The target was a DUF6879 domain-containing protein, and the sequence used may represent just one domain of it. The binding site consisted of a helical stretch, its flanking loops, and parts of another helix and loop.

Target sequence: MEEITNDEFQELLKTFKRSSIHLETRDAYGTEVELPHMAKWAAGEPDDLEWLQDWCTTVRAHVAAGRTIKRARIVSEPLSDYQRWTLTITKPIVEAGEDERFIPRRQVSELCFPGNDYYVFDDERVVFLHYSGAGLNNALTTTTNPATVEMCRKAFEQVWPLAIPLSEYKPE

The starting design was a 65-residue minibinder: MSDFSPEENRRAWAKIYPLLKELTEENGLTWKEMGRVVWLIMRDSVRTLEEFRALFQRFLEERDQ

Backbone model:
């Protein structure tokens, strides 16, 4: 596996040709752009979500081209503050066409996953997201190794039928 | 992202938000730039006002160069 920059990863998010799947397994993340908006939410301030519009535009472009974008969030219930916050911000992204679903962690105790969050682009390329113990993204690595791609695809295929669409998800 | 209860964690963020807003406005920062500062505080495990002041001053100096 080779390390890639965030700019290279952002380019992959814009230029994949057929599909993106993403498995998220943490209850909280320290993403730079999200942190001050989460603070705003915690203070009870309205957020117009303009900061998400570049991603929504990218999603709409992919969907208009016939591509698919799937995101599965494995979450612990009761939800963390991070995941309570994500429920308030994901609707415009889903409306743009990203298929975003939630799975209570207790529903997947018997499944096996890679040890890191990941994307698979075009059934050909894996990107692993490496997080510190505090949830900060430290590194991104990528591979086209067929065995690694197949492992990640199979893990996602086991989760996806259990995953609950945002419109139906009622956290405990 | 801490070992606080969910309610304690939300209360902490609610207290921090006005300071983040004030520092952003006073220093002509974007909200994205303030996100970077918060991220660095977490990465470096900043625990004191002295450490914060040093970190923030370095951030401003690098931004202005």
């Amino acid at each position: 596996m080779e390390e890639i920059t965030n700019d290279e990863f952002q380019e992959l998010l814009k230029t994949f040709k057929r599909s993106s799947i993403h498995l998220e397994t943490r209850d909280a993340y320290g993403t730079e752009v999200e942190l001050p908006h989460m603070a705003k939410w915690a203070a009870g301030e309205p957020d117009d979500l303009e900061w998400l519009q570049d991603w929504c535009t990218t999603v709409r472009a992919h969907v208009a081209a016939g591509r698919t974008i799937k995101r599965a969030r494995i979450v612990s219930e009761p939800l963390s503050d991070y995941q309570r916050w994500t429920l308030t911000i994901t609707k415009p992204i889903v409306e743009a066409g990203e298929d975003e679903r939630f799975i209570p962690r207790r529903q997947v105790s018997e499944l096996c996953f890679p040890g890191n969050d990941y994307y698979v682009f075009d059934d050909e390329r894996v990107v692993f997201l490496h997080y510190s113990g505090a949830g900060l993204n430290n590194a991104l690595t990528t591979t086209t190794n067929p065995a690694t791609v197949e492992m990640c695809r199979k893990a996602f295929e086991q989760v996806w039928p259990l995953a609950i669409p945002l419109s139906e998800y009622k956290p405990e | 992202m801490s070992d606080f209860s969910p309610e304690e964690n939300r209360r902490a963020w609610a207290k921090i938000y006005p300071l983040l807003k004030e520092l952003t406005e006073e220093n002509g920062l974007t909200w994205k730039e303030m996100g970077r500062v918060v991220w660095l505080i977490m990465r470096d495990s900043v625990r004191t006002l002295e450490e914060f002041r040093a970190l923030f001053q370095r951030f401003l100096e690098e931004r202005d160069q």

All structures and outcomes below came from structure prediction rather than measurement, so real binding may differ. Each mutant was made from the best design so far, called the current lead, and compared with it.

## Mutant 1: V38→L

V38→L, in the binder's second helix, gave a predicted gain. Valine had rested against target L35, and the longer leucine reached target P36 as well. Elsewhere, binder M34 met target P36 and binder K21 formed a salt bridge with target E45, so the benefit may have extended beyond local hydrophobic packing. This mutant became the current lead.

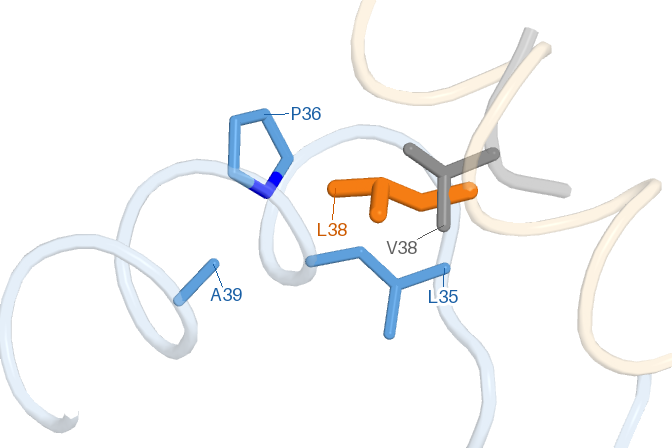
V38→L is shown with the old side chain in gray, the new one in orange, and target L35, P36 and A39 in blue. Only one of the repeated predictions is pictured each time, with dashes for its possible hydrogen bonds; the text goes by what most predictions agree on, which may be fewer bonds.

## Mutant 2: Y17→T/R36→H

The pair Y17→T/R36→H produced a large predicted loss. In the binder's first helix, Y17 had lain across target A39, K40, A43 and E45, while R36 in the second had formed a salt bridge with target E32. The mutant could not be placed reliably on the target. Threonine lacks the ring's breadth and histidine is mostly uncharged, so either substitution could have been responsible.

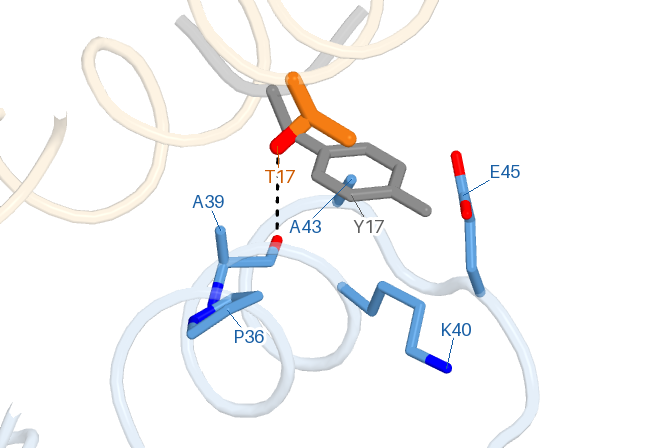
Y17→T is shown with target P36, A39, K40, A43 and E45.

## Mutant 3: W31→Q/S45→G

W31→Q/S45→G made a better predicted binder. W31, in the binder's second helix, had leaned on target P36 and H37, which glutamine only grazed. Binder position 45, in a loop, had no lasting target contact before or after. Binder W39 gained a contact with target T31, perhaps because less bulk or a more flexible loop let the helix settle differently. Neither substitution could be credited alone, and both were carried forward.

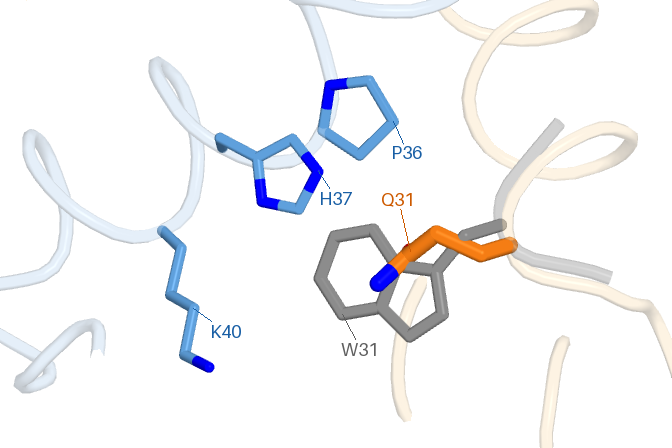
W31→Q appears beside target P36, H37 and K40.

## Mutant 4: A14→Y

The predicted effect of A14→Y was strongly negative. This alanine in the binder's first helix had sat just within reach of target A42 and A43. With tyrosine, no dependable complex emerged, plausibly because the gap was too narrow for an aromatic ring.

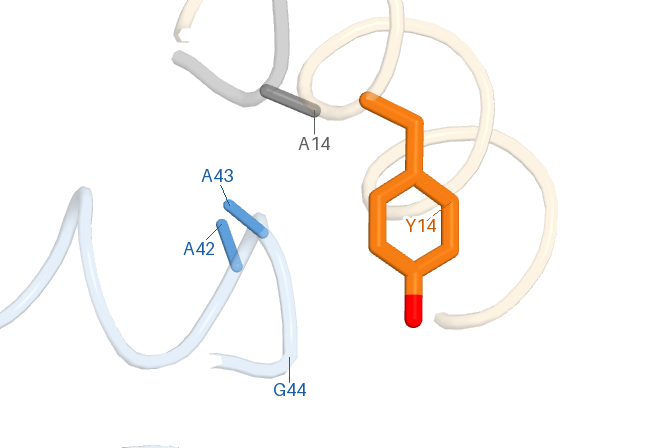
A14→Y is drawn with target A42, A43 and G44.

## Mutant 5: L38→Q

L38→Q was inferior by the score. Glutamine stayed against target L35 but lost leucine's contact with target P36, and its polar amide probably suited this hydrophobic patch less well. Binder R10 also exchanged its packing against target W41 and A42, and its backbone hydrogen bond with target D81, for a salt bridge to D81.

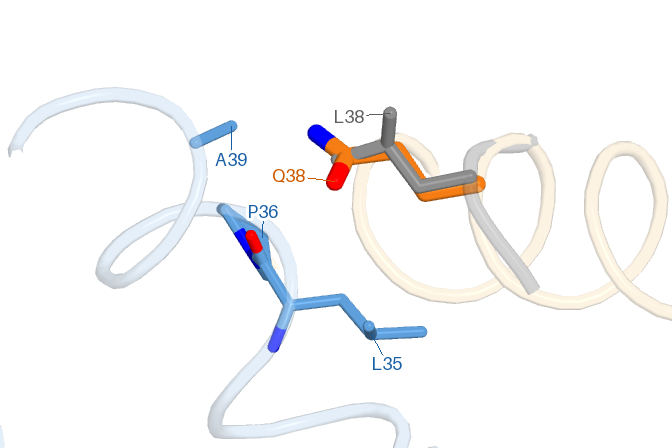
L38→Q is shown near target L35, P36 and A39.

## Mutant 6: L38→K

With L38→K, the design became a much poorer predicted binder. Leucine had covered target L35 and P36, whereas the lysine mutant had no well-defined placement. Burying a charge against nonpolar side chains would likely cost even more than burying glutamine's neutral amide.

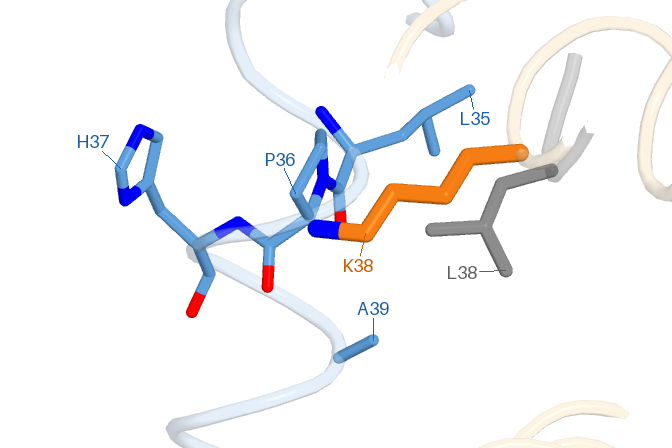
L38→K is overlaid on the earlier design's pose, with target L35, P36, H37 and A39.

## Mutant 7: G35→Y/W39→L

A large predicted loss followed G35→Y/W39→L, both in the binder's second helix. W39 had contacted target T31, E32, L35 and L136 and hydrogen-bonded to target N137, but leucine held no stable contact. Glycine had brushed target E32, L35 and P36, and tyrosine now pressed against L35, with the binder in a different pose. The missing indole, the added bulk, or both may have displaced it.

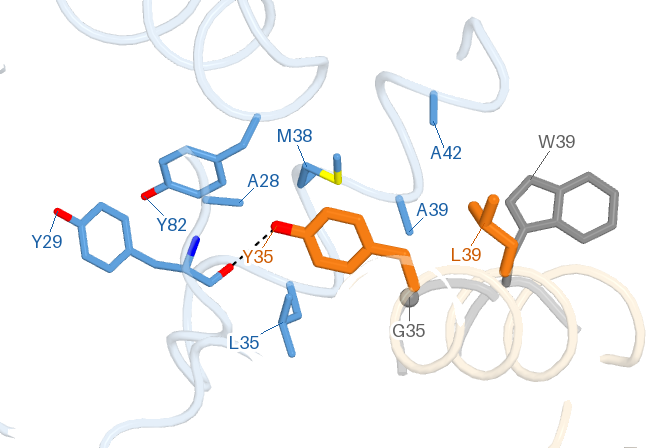
G35→Y/W39→L is shown with the old binder overlaid on the new pose, among target residues including Y29, L35, M38 and Y82.

## Mutant 8: Y17→N

Y17→N proved far inferior by the score. The tyrosine had spanned target A39, K40, A43 and E45, and without it the binder's position became uncertain. This single substitution showed that the position mattered in its own right, presumably because a short amide cannot cover alanine methyl groups and a lysine's hydrocarbon stem as a ring can.

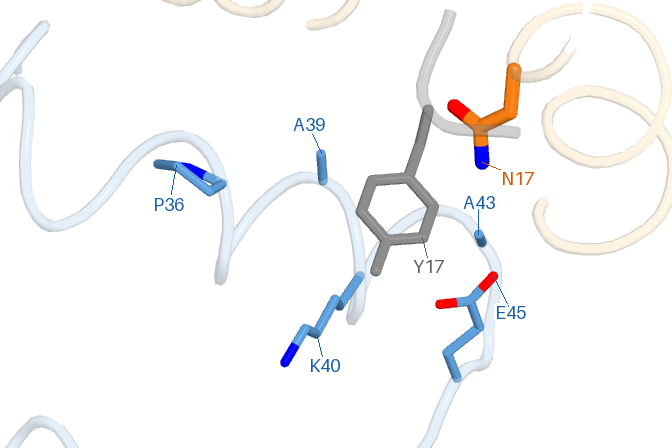
Y17→N appears with target P36, A39, K40, A43 and E45.

## Mutant 9: R10→W/K21→Y

For R10→W/K21→Y, in the binder's first helix, the predicted effect was sharply negative. R10 had lain against target W41, A42 and D81, with a backbone hydrogen bond to D81, and K21 had paired with target E45. No trustworthy arrangement was found for the mutant. Although it removed a like charge near target R84, two rigid aromatics apparently could not stand in for the flexible, charged pair.

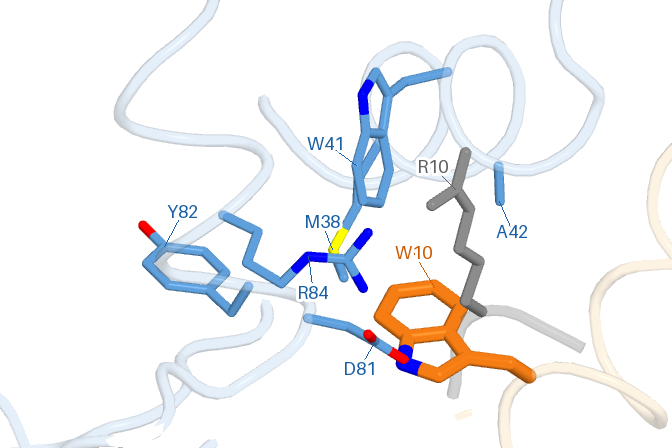
R10→W is superimposed on the earlier design's pose, near target residues including W41, A42, D81 and R84.

## Mutant 10: Y17→H/K21→H

Y17→H/K21→H yielded a far poorer predicted binder. Both original residues had engaged target E45, with Y17 also covering target A39, K40 and A43, and the mutant could not be positioned with confidence. A smaller, more polar ring and a lost salt bridge were both plausible causes.

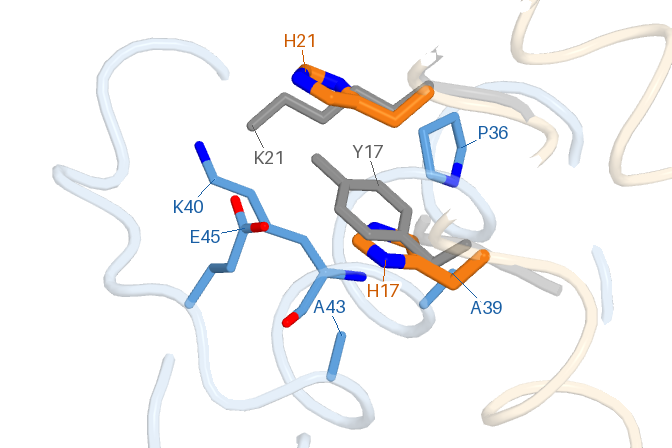
Y17→H/K21→H is laid over the earlier design's pose, with target P36, A39, K40, A43 and E45.

## Mutant 11: A14→T

A14→T brought a predicted loss. Threonine did not keep alanine's light touch on target A42 and A43, and binder R10 rearranged as it had with L38→Q. Threonine is larger than alanine and less favorable in a helix. Together with the tyrosine result, this suggested that a small side chain fitted best here.

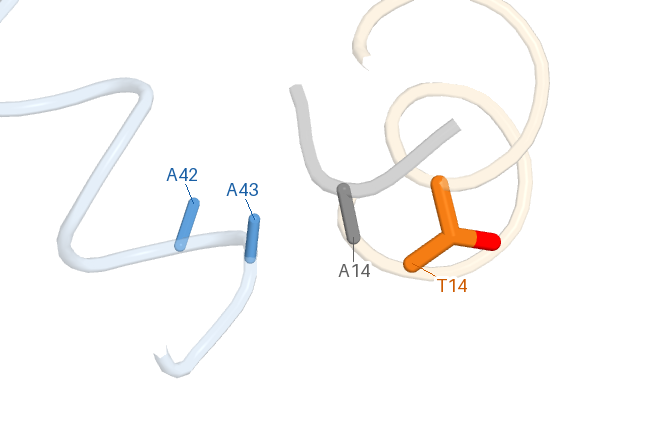
A14→T is shown beside target A42 and A43.

## Mutant 12: Y17→L/R43→L

By the score, Y17→L/R43→L was greatly inferior. Binder L17 still met target A39, K40 and A43 but not E45. In the second helix, R43 had rested on target L136, whereas leucine only skimmed target A134. The pose shifted, bringing binder N9, W13 and K32 to target D81, A42 and E32 respectively, while binder R10 lost contacts. Shorter reach at either substituted position may have been the cause.

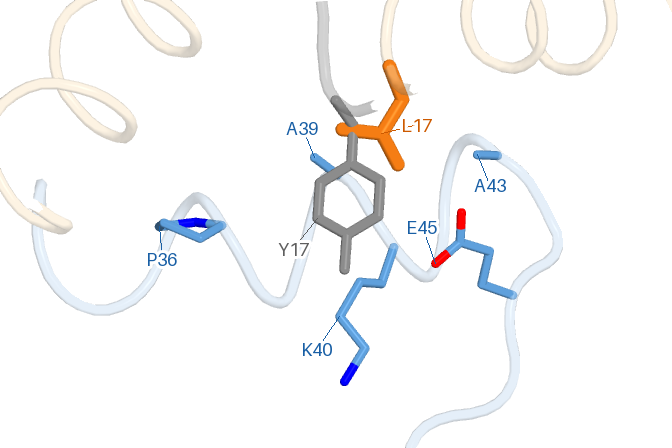
Y17→L is drawn with target P36, A39, K40, A43 and E45.

## Mutant 13: W39→H

W39→H caused a large predicted loss. Tryptophan had bridged target T31, E32 and L35 and the target loop bearing L136 and N137, while histidine left the complex poorly defined. Histidine can also form hydrogen bonds, so the missing ingredient was probably the indole's size and hydrophobic surface.

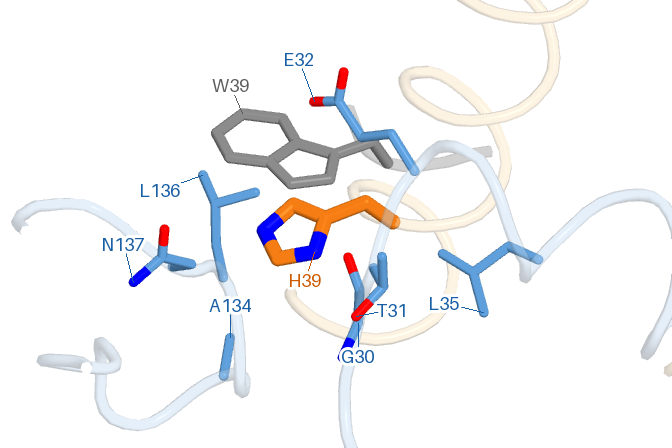
W39→H is shown among target residues including T31, E32, L35, L136 and N137.

## Mutant 14: W13→Y

The W13→Y mutant was a much poorer predicted binder. From the binder's first helix, tryptophan had nestled against target M38 and A39, but tyrosine made only glancing contact with target L35, A39 and A42. A single ring apparently could not fill the space against this nonpolar helix face.

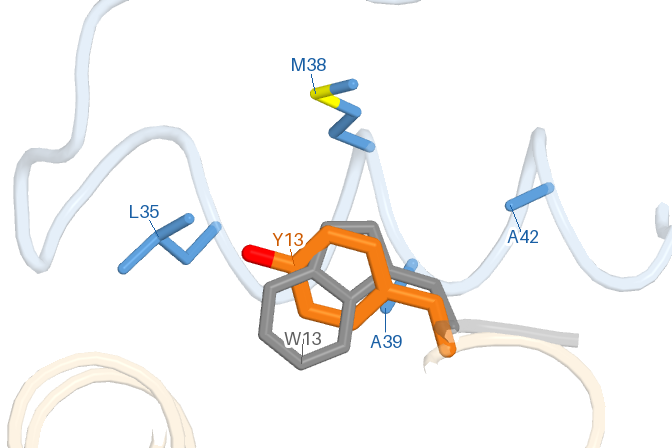
W13→Y appears with target L35, M38, A39 and A42.

## Mutant 15: R10→Q

R10→Q had a strongly negative predicted effect. Arginine had reached target W41, A42 and D81, and the glutamine mutant found no convincing placement. Any relief of repulsion from target R84 was apparently outweighed by the loss of arginine's length or charge.

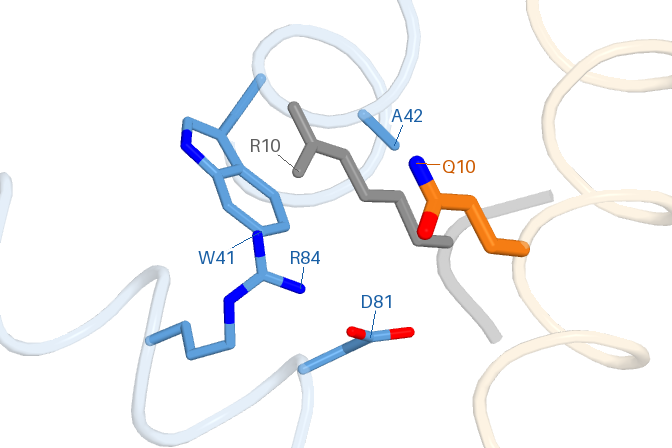
R10→Q is overlaid on the earlier design's pose, with target W41, A42, D81 and R84.

## Mutant 16: L38→V

L38→V, which restored the starting residue, gave a large predicted gain. Valine kept the contact with target L35 and exchanged target P36 for A39 as the pose shifted. Binder W13 gained packing against target A42 and A43, and binder N9 hydrogen-bonded to target D81. Binder R10 gave up its packing against target W41 and A42 and its backbone bond with D81, so losing those contacts could not by itself explain the earlier losses.

Leucine had been favored before W31→Q/S45→G, and valine was favored afterward. Perhaps the smaller side chain allowed a closer fit only in the new background, which would make a position worth revisiting after other residues change. This mutant became the current lead.

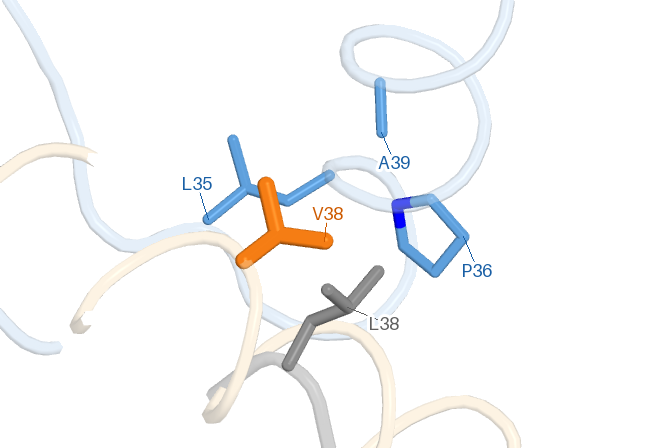
L38→V is shown with target L35, P36 and A39.

## Mutant 17: R11→E

R11→E left predicted binding essentially unchanged. Neither side chain at this position in the binder's first helix engaged the target consistently, which probably explained why the charge reversal was tolerated. Binder N9 gained some packing against target D81, but the substitution was not kept.

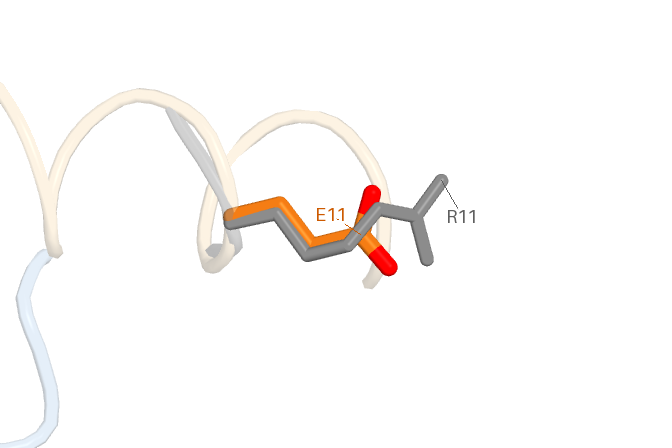
R11→E is shown with no target residue near enough to draw.

## What the predictions favored

The best design was mutant 16, a far better predicted binder than the start, with a confidently modelled interface. Because position 38 had returned to valine, it differed from the start only by W31→Q/S45→G.

Final sequence: MSDFSPEENRRAWAKIYPLLKELTEENGLTQKEMGRVVWLIMRDGVRTLEEFRALFQRFLEERDQ

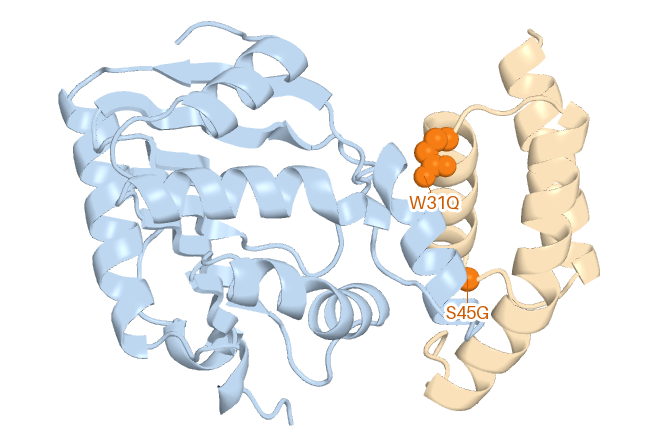
The whole final complex is shown with the target in pale blue, the binder in pale orange, and side chains that differ from the start as orange spheres.

On the binder's first helix, the predictions favored broad aromatics over the target's alanine-rich face: W13 on A39, A42 and A43, and Y17 on A39, K40, A43 and E45. Between them, a small alanine suited position 14. Polar and charged residues bordered this patch, with binder N9 hydrogen-bonding to target D81, the long R10 to the backbone of target A42, and K21 forming a salt bridge with target E45.

On the second helix, they favored tryptophan at 39, spanning target L35 and the target loop segments A28 to G30 and A134 to L136. Binder position 38 called for an aliphatic side chain, best as valine in the final background. Binder Q31 hydrogen-bonded to the backbone of target V33, and binder R36 paired with target E32, although neither was tested alone.

The changes to avoid, by these predictions, were smaller side chains at binder positions 13, 17 and 39, added bulk at 14, polarity or charge at 38, and removal of the arginine at 10.